# Minibinder design review: acyl carrier protein from the PVC group

Target sequence: MATSEEVFEKVQETLVDALGVDDDEVTREATLIGDLGAESIDFLDIIFRLEKNFDIKIPRGELFPENLAAADSGFVEDGVVTDKGIAELRARMPHADVDSFADDPKVENIQELFTVDMICKFLESKVNG

Starting binder: PSNLSEKERLMMLVYDFMEMIIKAQDSGDDEEYKKLVEEYREEVDDKEVIPYVLFFFIFLLSQ

Structure prediction before any mutation:
Amino acid sequence: MATSEEVFEKVQETLVDALGVDDDEVTREATLIGDLGAESIDFLDIIFRLEKNFDIKIPRGELFPENLAAADSGFVEDGVVTDKGIAELRARMPHADVDSFADDPKVENIQELFTVDMICKFLESKVNG
Amino acid sequence: PSNLSEKERLMMLVYDFMEMIIKAQDSGDDEEYKKLVEEYREEVDDKEVIPYVLFFFIFLLSQ
Repeated sequence: MATSEEVFEKVQETLVDALGVDDDEVTREATLIGDLGAESIDFLDIIFRLEKNFDIKIPRGELFPENLAAADSGFVEDGVVTDKGIAELRARMPHADVDSFADDPKVENIQELFTVDMICKFLESKVNG
Repeated sequence: PSNLSEKERLMMLVYDFMEMIIKAQDSGDDEEYKKLVEEYREEVDDKEVIPYVLFFFIFLLSQ
């Protein structure tokens, strides 16, 4: 069983290695993109490193992007995540603060859901469940 | 012609890159991985695509 602090330390090390940030920049409240400078492509590297460091499998291929490319999904309209999209976010990201996002659901704000804390909680669930 | 058509084409390109990069990671082909990441950064303006790519990662993490 991994403690919350043990998970955080491994996540911190992963993000330092993947993003080239200083370890004191990696706080639980830090966003991966806005605070730590991650680009979209860095997420694939981060996922790969997390699998290695936690000895877990995070599937990539089964949910590959057909659903996001579907214009008829109804998740986003005019740069705003729809009520349908918000419901989907709540269902899929139980560890993220979707309620705060839903107060101003501009699509550019979605990056605020990707915090160090969210990653840690996801991994705690994967490792301890 | 519209910006929507151009954005859709860009996102299809992004997803094609992501698939190739995942295959390179899974096969351990470090040379191909680095080449694809460099090409991705040359072809794709990250600020334009990032919110939409994050929807992709939401589905990945929802196992």

All structures and binding effects here are computed estimates that only experiments could confirm.

## Helix 1 and the start of helix 3

Round 1 makes the change Q25H in helix 1 of the binder. Versus the starting design, this variant is probably the stronger binder. Q25 hydrogen-bonds to the backbone of target L44 and touches L44 and F48, whereas histidine keeps only F48. Its ring may suit that aromatic neighbour, and binder D26 also gains a salt bridge to target R60. This design becomes the baseline.

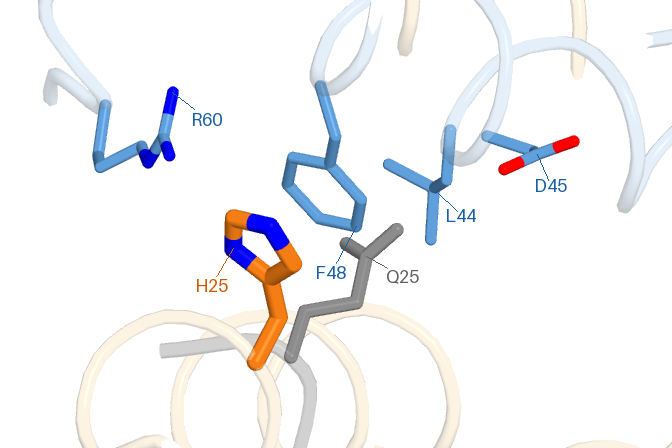
Q25H near target L44, D45, F48 and R60, with the old side chain gray, the new one orange and target residues blue. The close-ups each come from a single predicted structure, whose polar contacts are dashed; the text goes by what most predictions agree on, which may be fewer bonds.

Round 2 is M12F+P51I, and its predicted effect is to improve binding. In helix 1, F12 loses methionine's contact with target F64. In helix 3, I51 keeps target V107 and adds I110. Better hydrophobic coverage there is a plausible cause, though neither change is tested alone. Both carry forward.

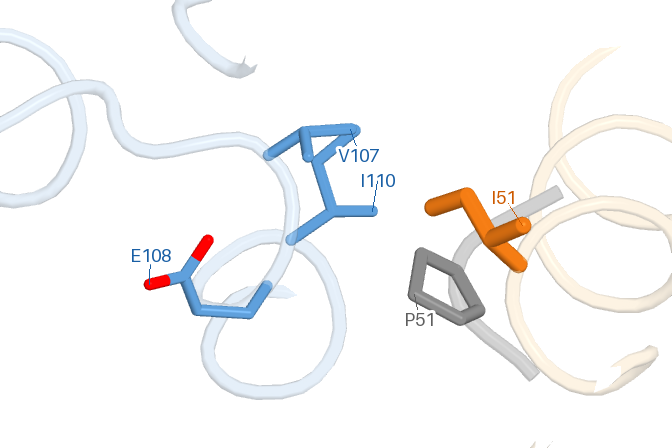
P51I beside target V107, E108 and I110.

## Along helix 3 to the C-terminus

Round 3 builds D46G+L60F from the baseline, and the variant is computed to be neither stronger nor weaker. Glycine gives up hydrogen bonds to target S40 but removes a like-charge approach to E39. F60 extends from target R60 to I47 and I58. Gains and losses may cancel, and the baseline stands.

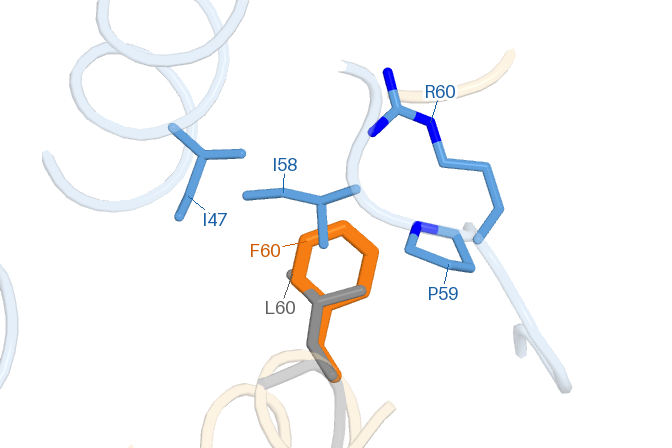
L60F among target I47, I58, P59 and R60.

Round 4 tries F55I, probably an equally good binder. F55 lies against target F75 and I110, while isoleucine meets L68 instead. Either hydrophobic side chain seems able to find a partner here. F55 stays.

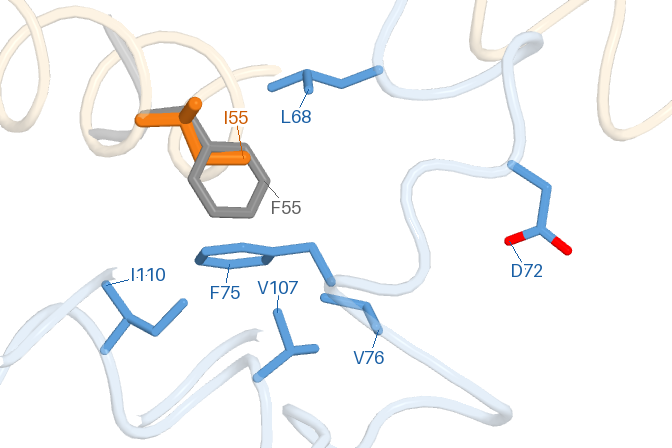
F55I with target L68, F75, I110 and their neighbours.

Round 5 tests Q63E at the binder's C-terminus, a change expected to reduce binding. Glutamine rests on the target loop at P59 and G61. Glutamate leaves it and only grazes R92 and K126, apparently too loosely for its charge to compensate. Q63 stays.

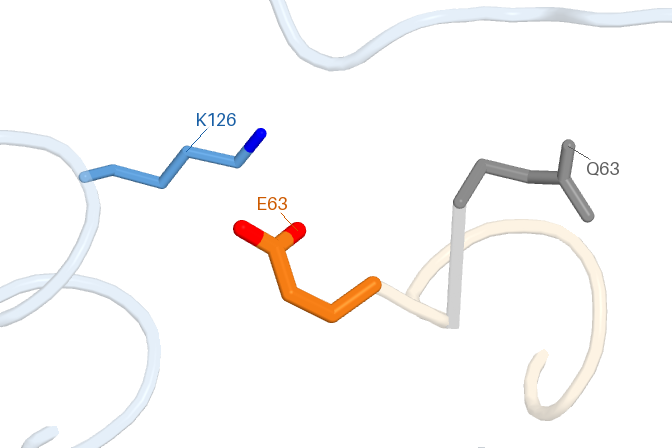
Q63E near target K126, with the old binder overlaid on the new pose.

## Around the target's F48 and R92

Round 6 introduces H25M, and the model makes it a much weaker binder. Methionine touches target L44 as well as F48, but binder Y33 loses its own contact with F48. Since histidine outperforms both glutamine and methionine, a compact ring may matter more than reaching L44. H25 remains.

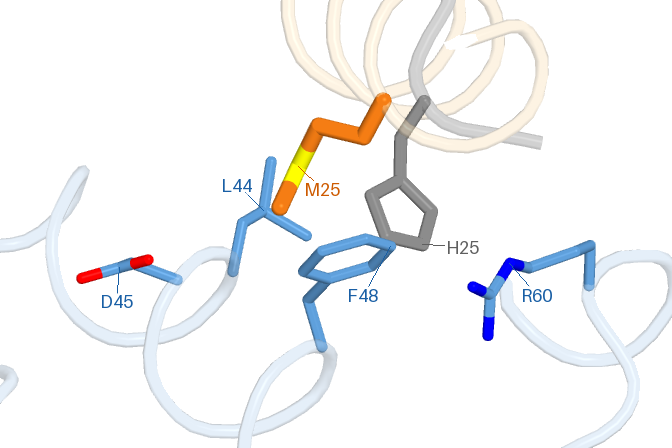
H25M beside target L44, D45, F48 and R60.

Round 7 makes S62W, probably a weaker binder than the baseline. Serine touches and hydrogen-bonds to target R92. Tryptophan trades this for M118 and F122, and binder R41 loses its salt bridge to target E39. The new hydrophobic contact does not seem to repay those losses, so S62 stays.

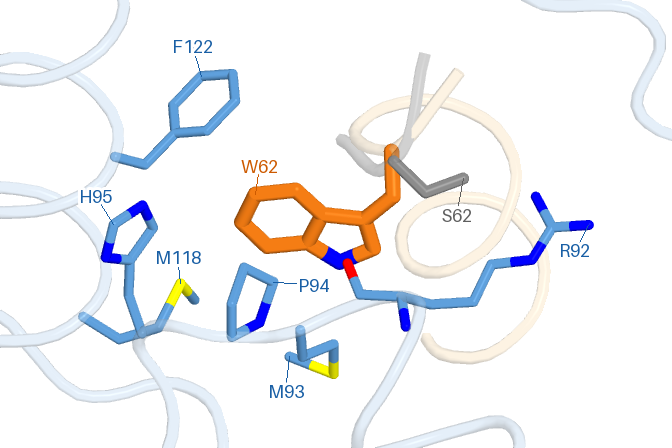
S62W with target R92, M118, F122 and nearby loop residues.

Round 8 combines D26Q+S62E, which is predicted to reduce binding sharply. In helix 1, D26 forms salt bridges with target K57 and R60, while neutral Q26 only brushes R60. E62 replaces serine's hydrogen bond to target R92 with a salt bridge. Losing the acid at 26 may be costly, but so may enlarging 62. Neither change is kept.

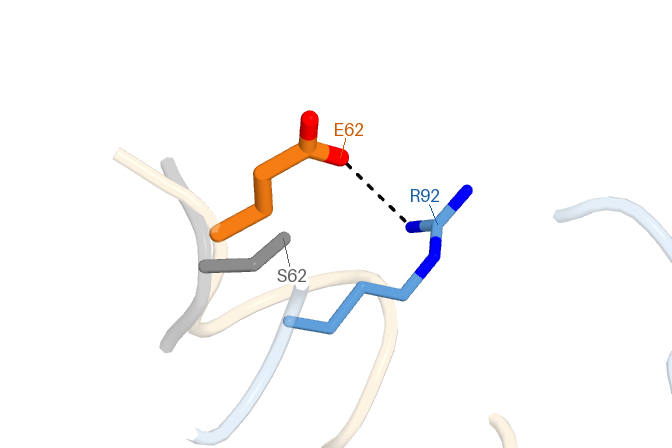
S62E facing target R92.

Round 9 applies F12I+Q63R, and the result is computed to be weaker. Neither residue at 12 holds a steady target contact. R63 leaves target P59 and G61 and scarcely reaches K126. Both charged replacements at 63 abandon that loop, suggesting that glutamine fits it better, although F12I may contribute. The baseline holds.

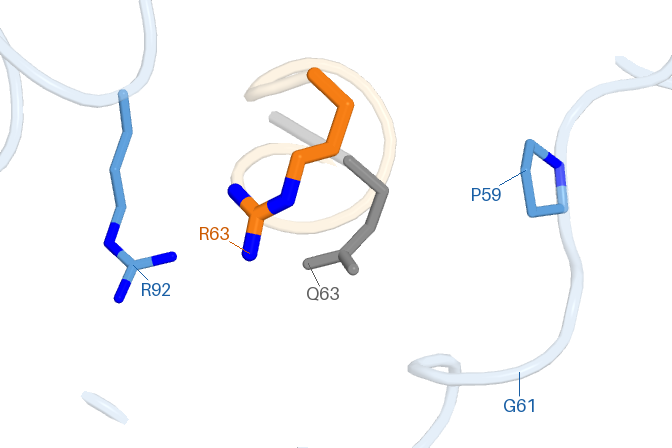
Q63R near target P59, G61 and R92.

## Helix 3, from the target's S40 to its central loop

Round 10 tries V53M, probably a weaker binder. Both side chains sit on target S40. Elsewhere, binder F56 gains target F64, while the binder's D26 loses K57 and its L60 loses R60. A longer residue may nudge the helix out of its preferred seat. V53 stays.

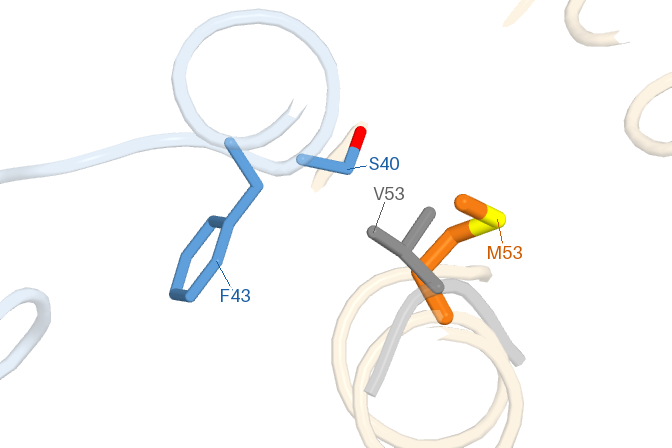
V53M over target S40 and F43.

Round 11 pairs L60E+S62Y, and the expected effect is a large drop in binding. E60 still touches target R60 and adds a hydrogen bond to the G61 backbone. Y62 spreads from target R92 to M93, P94, H95 and F122 but lacks serine's hydrogen bond. Binder F57 also loses target F114. Bulk at 62 or charge at the hydrophobic position 60 could be responsible, and both changes are dropped.

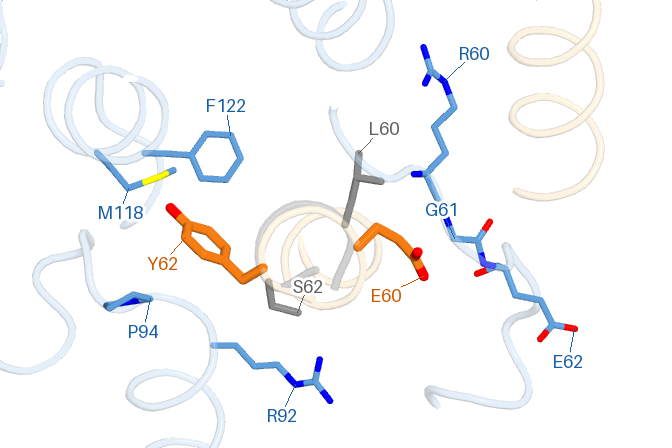
L60E+S62Y with target R60, G61, R92, P94 and F122.

Round 12 builds I50M+F59Q, and the variant is modelled as stronger. M50 keeps target I33 and S40 and extends to E39. Q59 exchanges phenylalanine's contact with target R92 for a hydrogen bond to the E66 backbone and contact with L68. An amide plausibly suits exposed loop backbone, but the credit cannot be divided. Both changes enter the baseline.

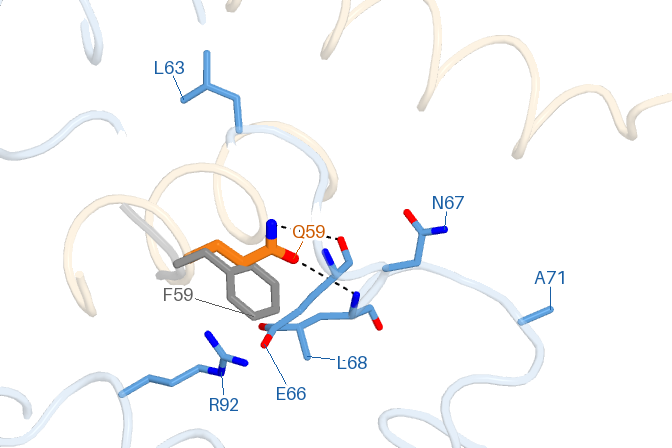
F59Q among target L63, E66, N67, L68 and R92.

Round 13 tests V53L, probably a much weaker binder. Leucine touches target S40 just as valine does, and binder L60 gains target I47, so the contacts do not explain the drop. With methionine also unfavorable, the likely reading is that this spot has little spare room. V53 remains.

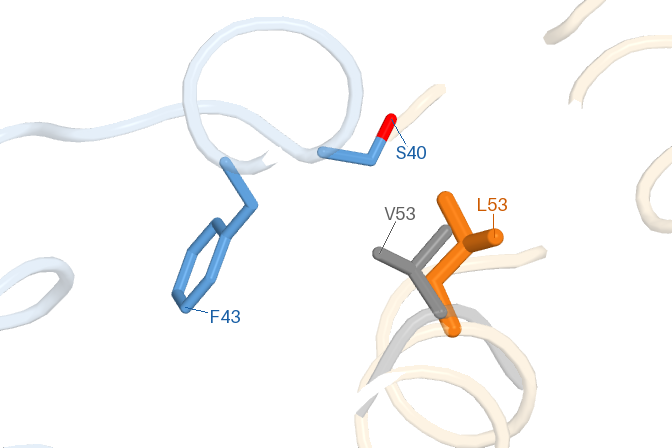
V53L over target S40 and F43.

## Helices 2 and 3 against the target's phenylalanines

Round 14 makes Y33F+Y52E, which is predicted to reduce binding. In helix 2, F33 preserves the contact with target F48. In helix 3, E52 loses tyrosine's contact with target A69, and neighbouring I51 loses target I110. That points toward Y52E, though the missing hydroxyl at 33 may matter too. Both tyrosines stay.

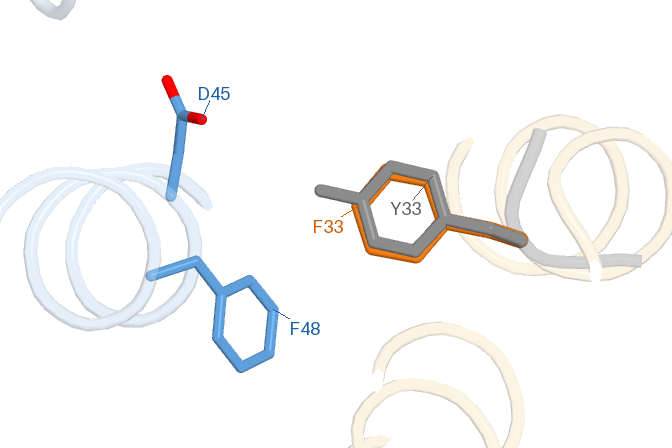
Y33F beside target D45 and F48.

Round 15 introduces Y33I alone, and the variant is computed to be weaker. Isoleucine no longer holds target F48, and binder E19 loses target F64. The shorter side chain probably cannot span the gap that tyrosine covers, so Y33 remains.

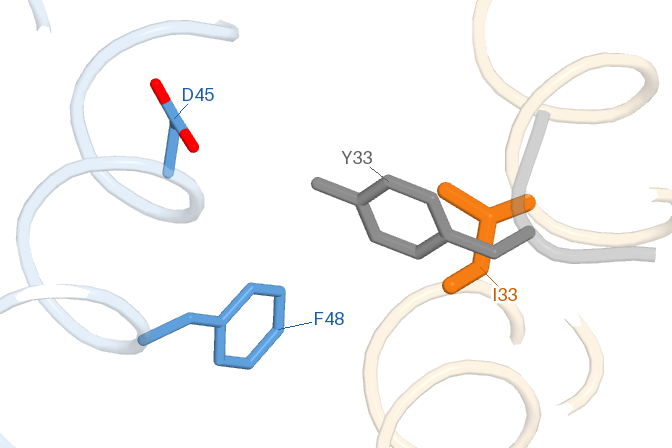
Y33I beside target D45 and F48.

Round 16 tries L54M, probably a weaker binder. Both residues meet target I33, F43, I110, Q111 and F114, so the contacts offer no explanation. Leucine's branched shape may fill the pocket better, with less flexibility to lose. L54 stays.

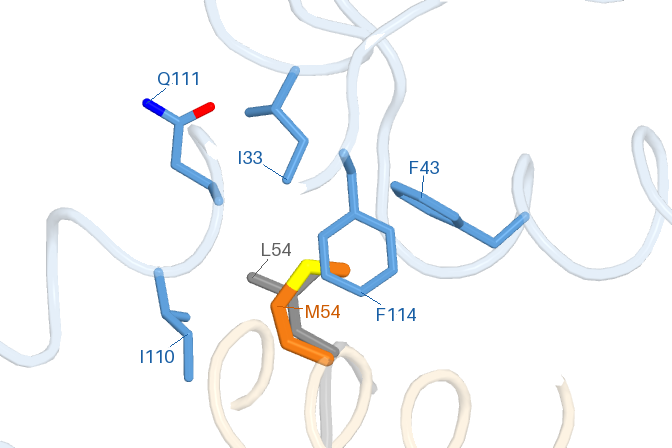
L54M among target I33, F43, I110, Q111 and F114.

Round 17 makes F57M, a change expected to improve binding. Methionine keeps target F43, I47 and F114 and releases L44. Binder M50 now reaches target F43, and the binder's Y15 and Q59 gain A69 and L63, respectively. A slimmer, flexible side chain may let its neighbours settle more closely. M57 joins the baseline.

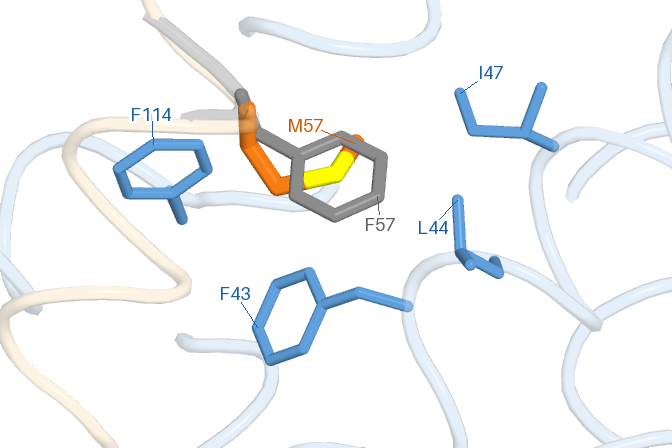
F57M among target F43, L44, I47 and F114.

## What the target wants

The best design carries M12F+Q25H+I50M+P51I+F57M+F59Q. It is predicted to bind far better than the starting design, with a confidently modelled interface.

Final binder: PSNLSEKERLMFLVYDFMEMIIKAHDSGDDEEYKKLVEEYREEVDDKEVMIYVLFFMIQLLSQ

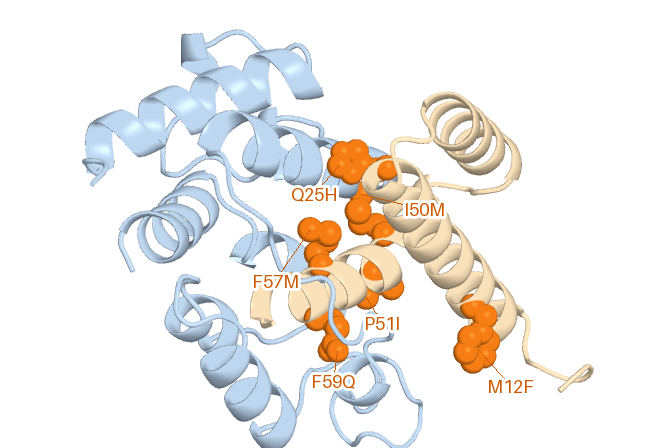
The final complex, with the target pale blue, the binder pale orange and side chains that differ from the start as orange spheres.

The predictions favor a closely fitted hydrophobic face on helix 3. The binder's M50, I51, L54 and M57 cover the target's I33, F43, I47, V107, I110 and F114. Shape appears decisive, since methionine beats phenylalanine at 57 but loses to leucine at 54. Position 53 does best with compact valine, while 55 accepts phenylalanine or isoleucine. The support for M50, I51, F12 and Q59 comes only from paired changes.

Around that core, the models favor rings at binder positions 25 and 33 against target F48, and retaining D26 opposite target K57 and R60. The C-terminal end does best with neutral polar residues. In the final model, binder Q59 and S62 hydrogen-bond to target R92, and Q59 and Q63 bond to the backbone of the target loop around E62.

The predictions argue against longer side chains at 53, methionine at 25, isoleucine at 33, bulk at 62 and charge at 63. Touching more of this target is not enough when the change costs an established interaction.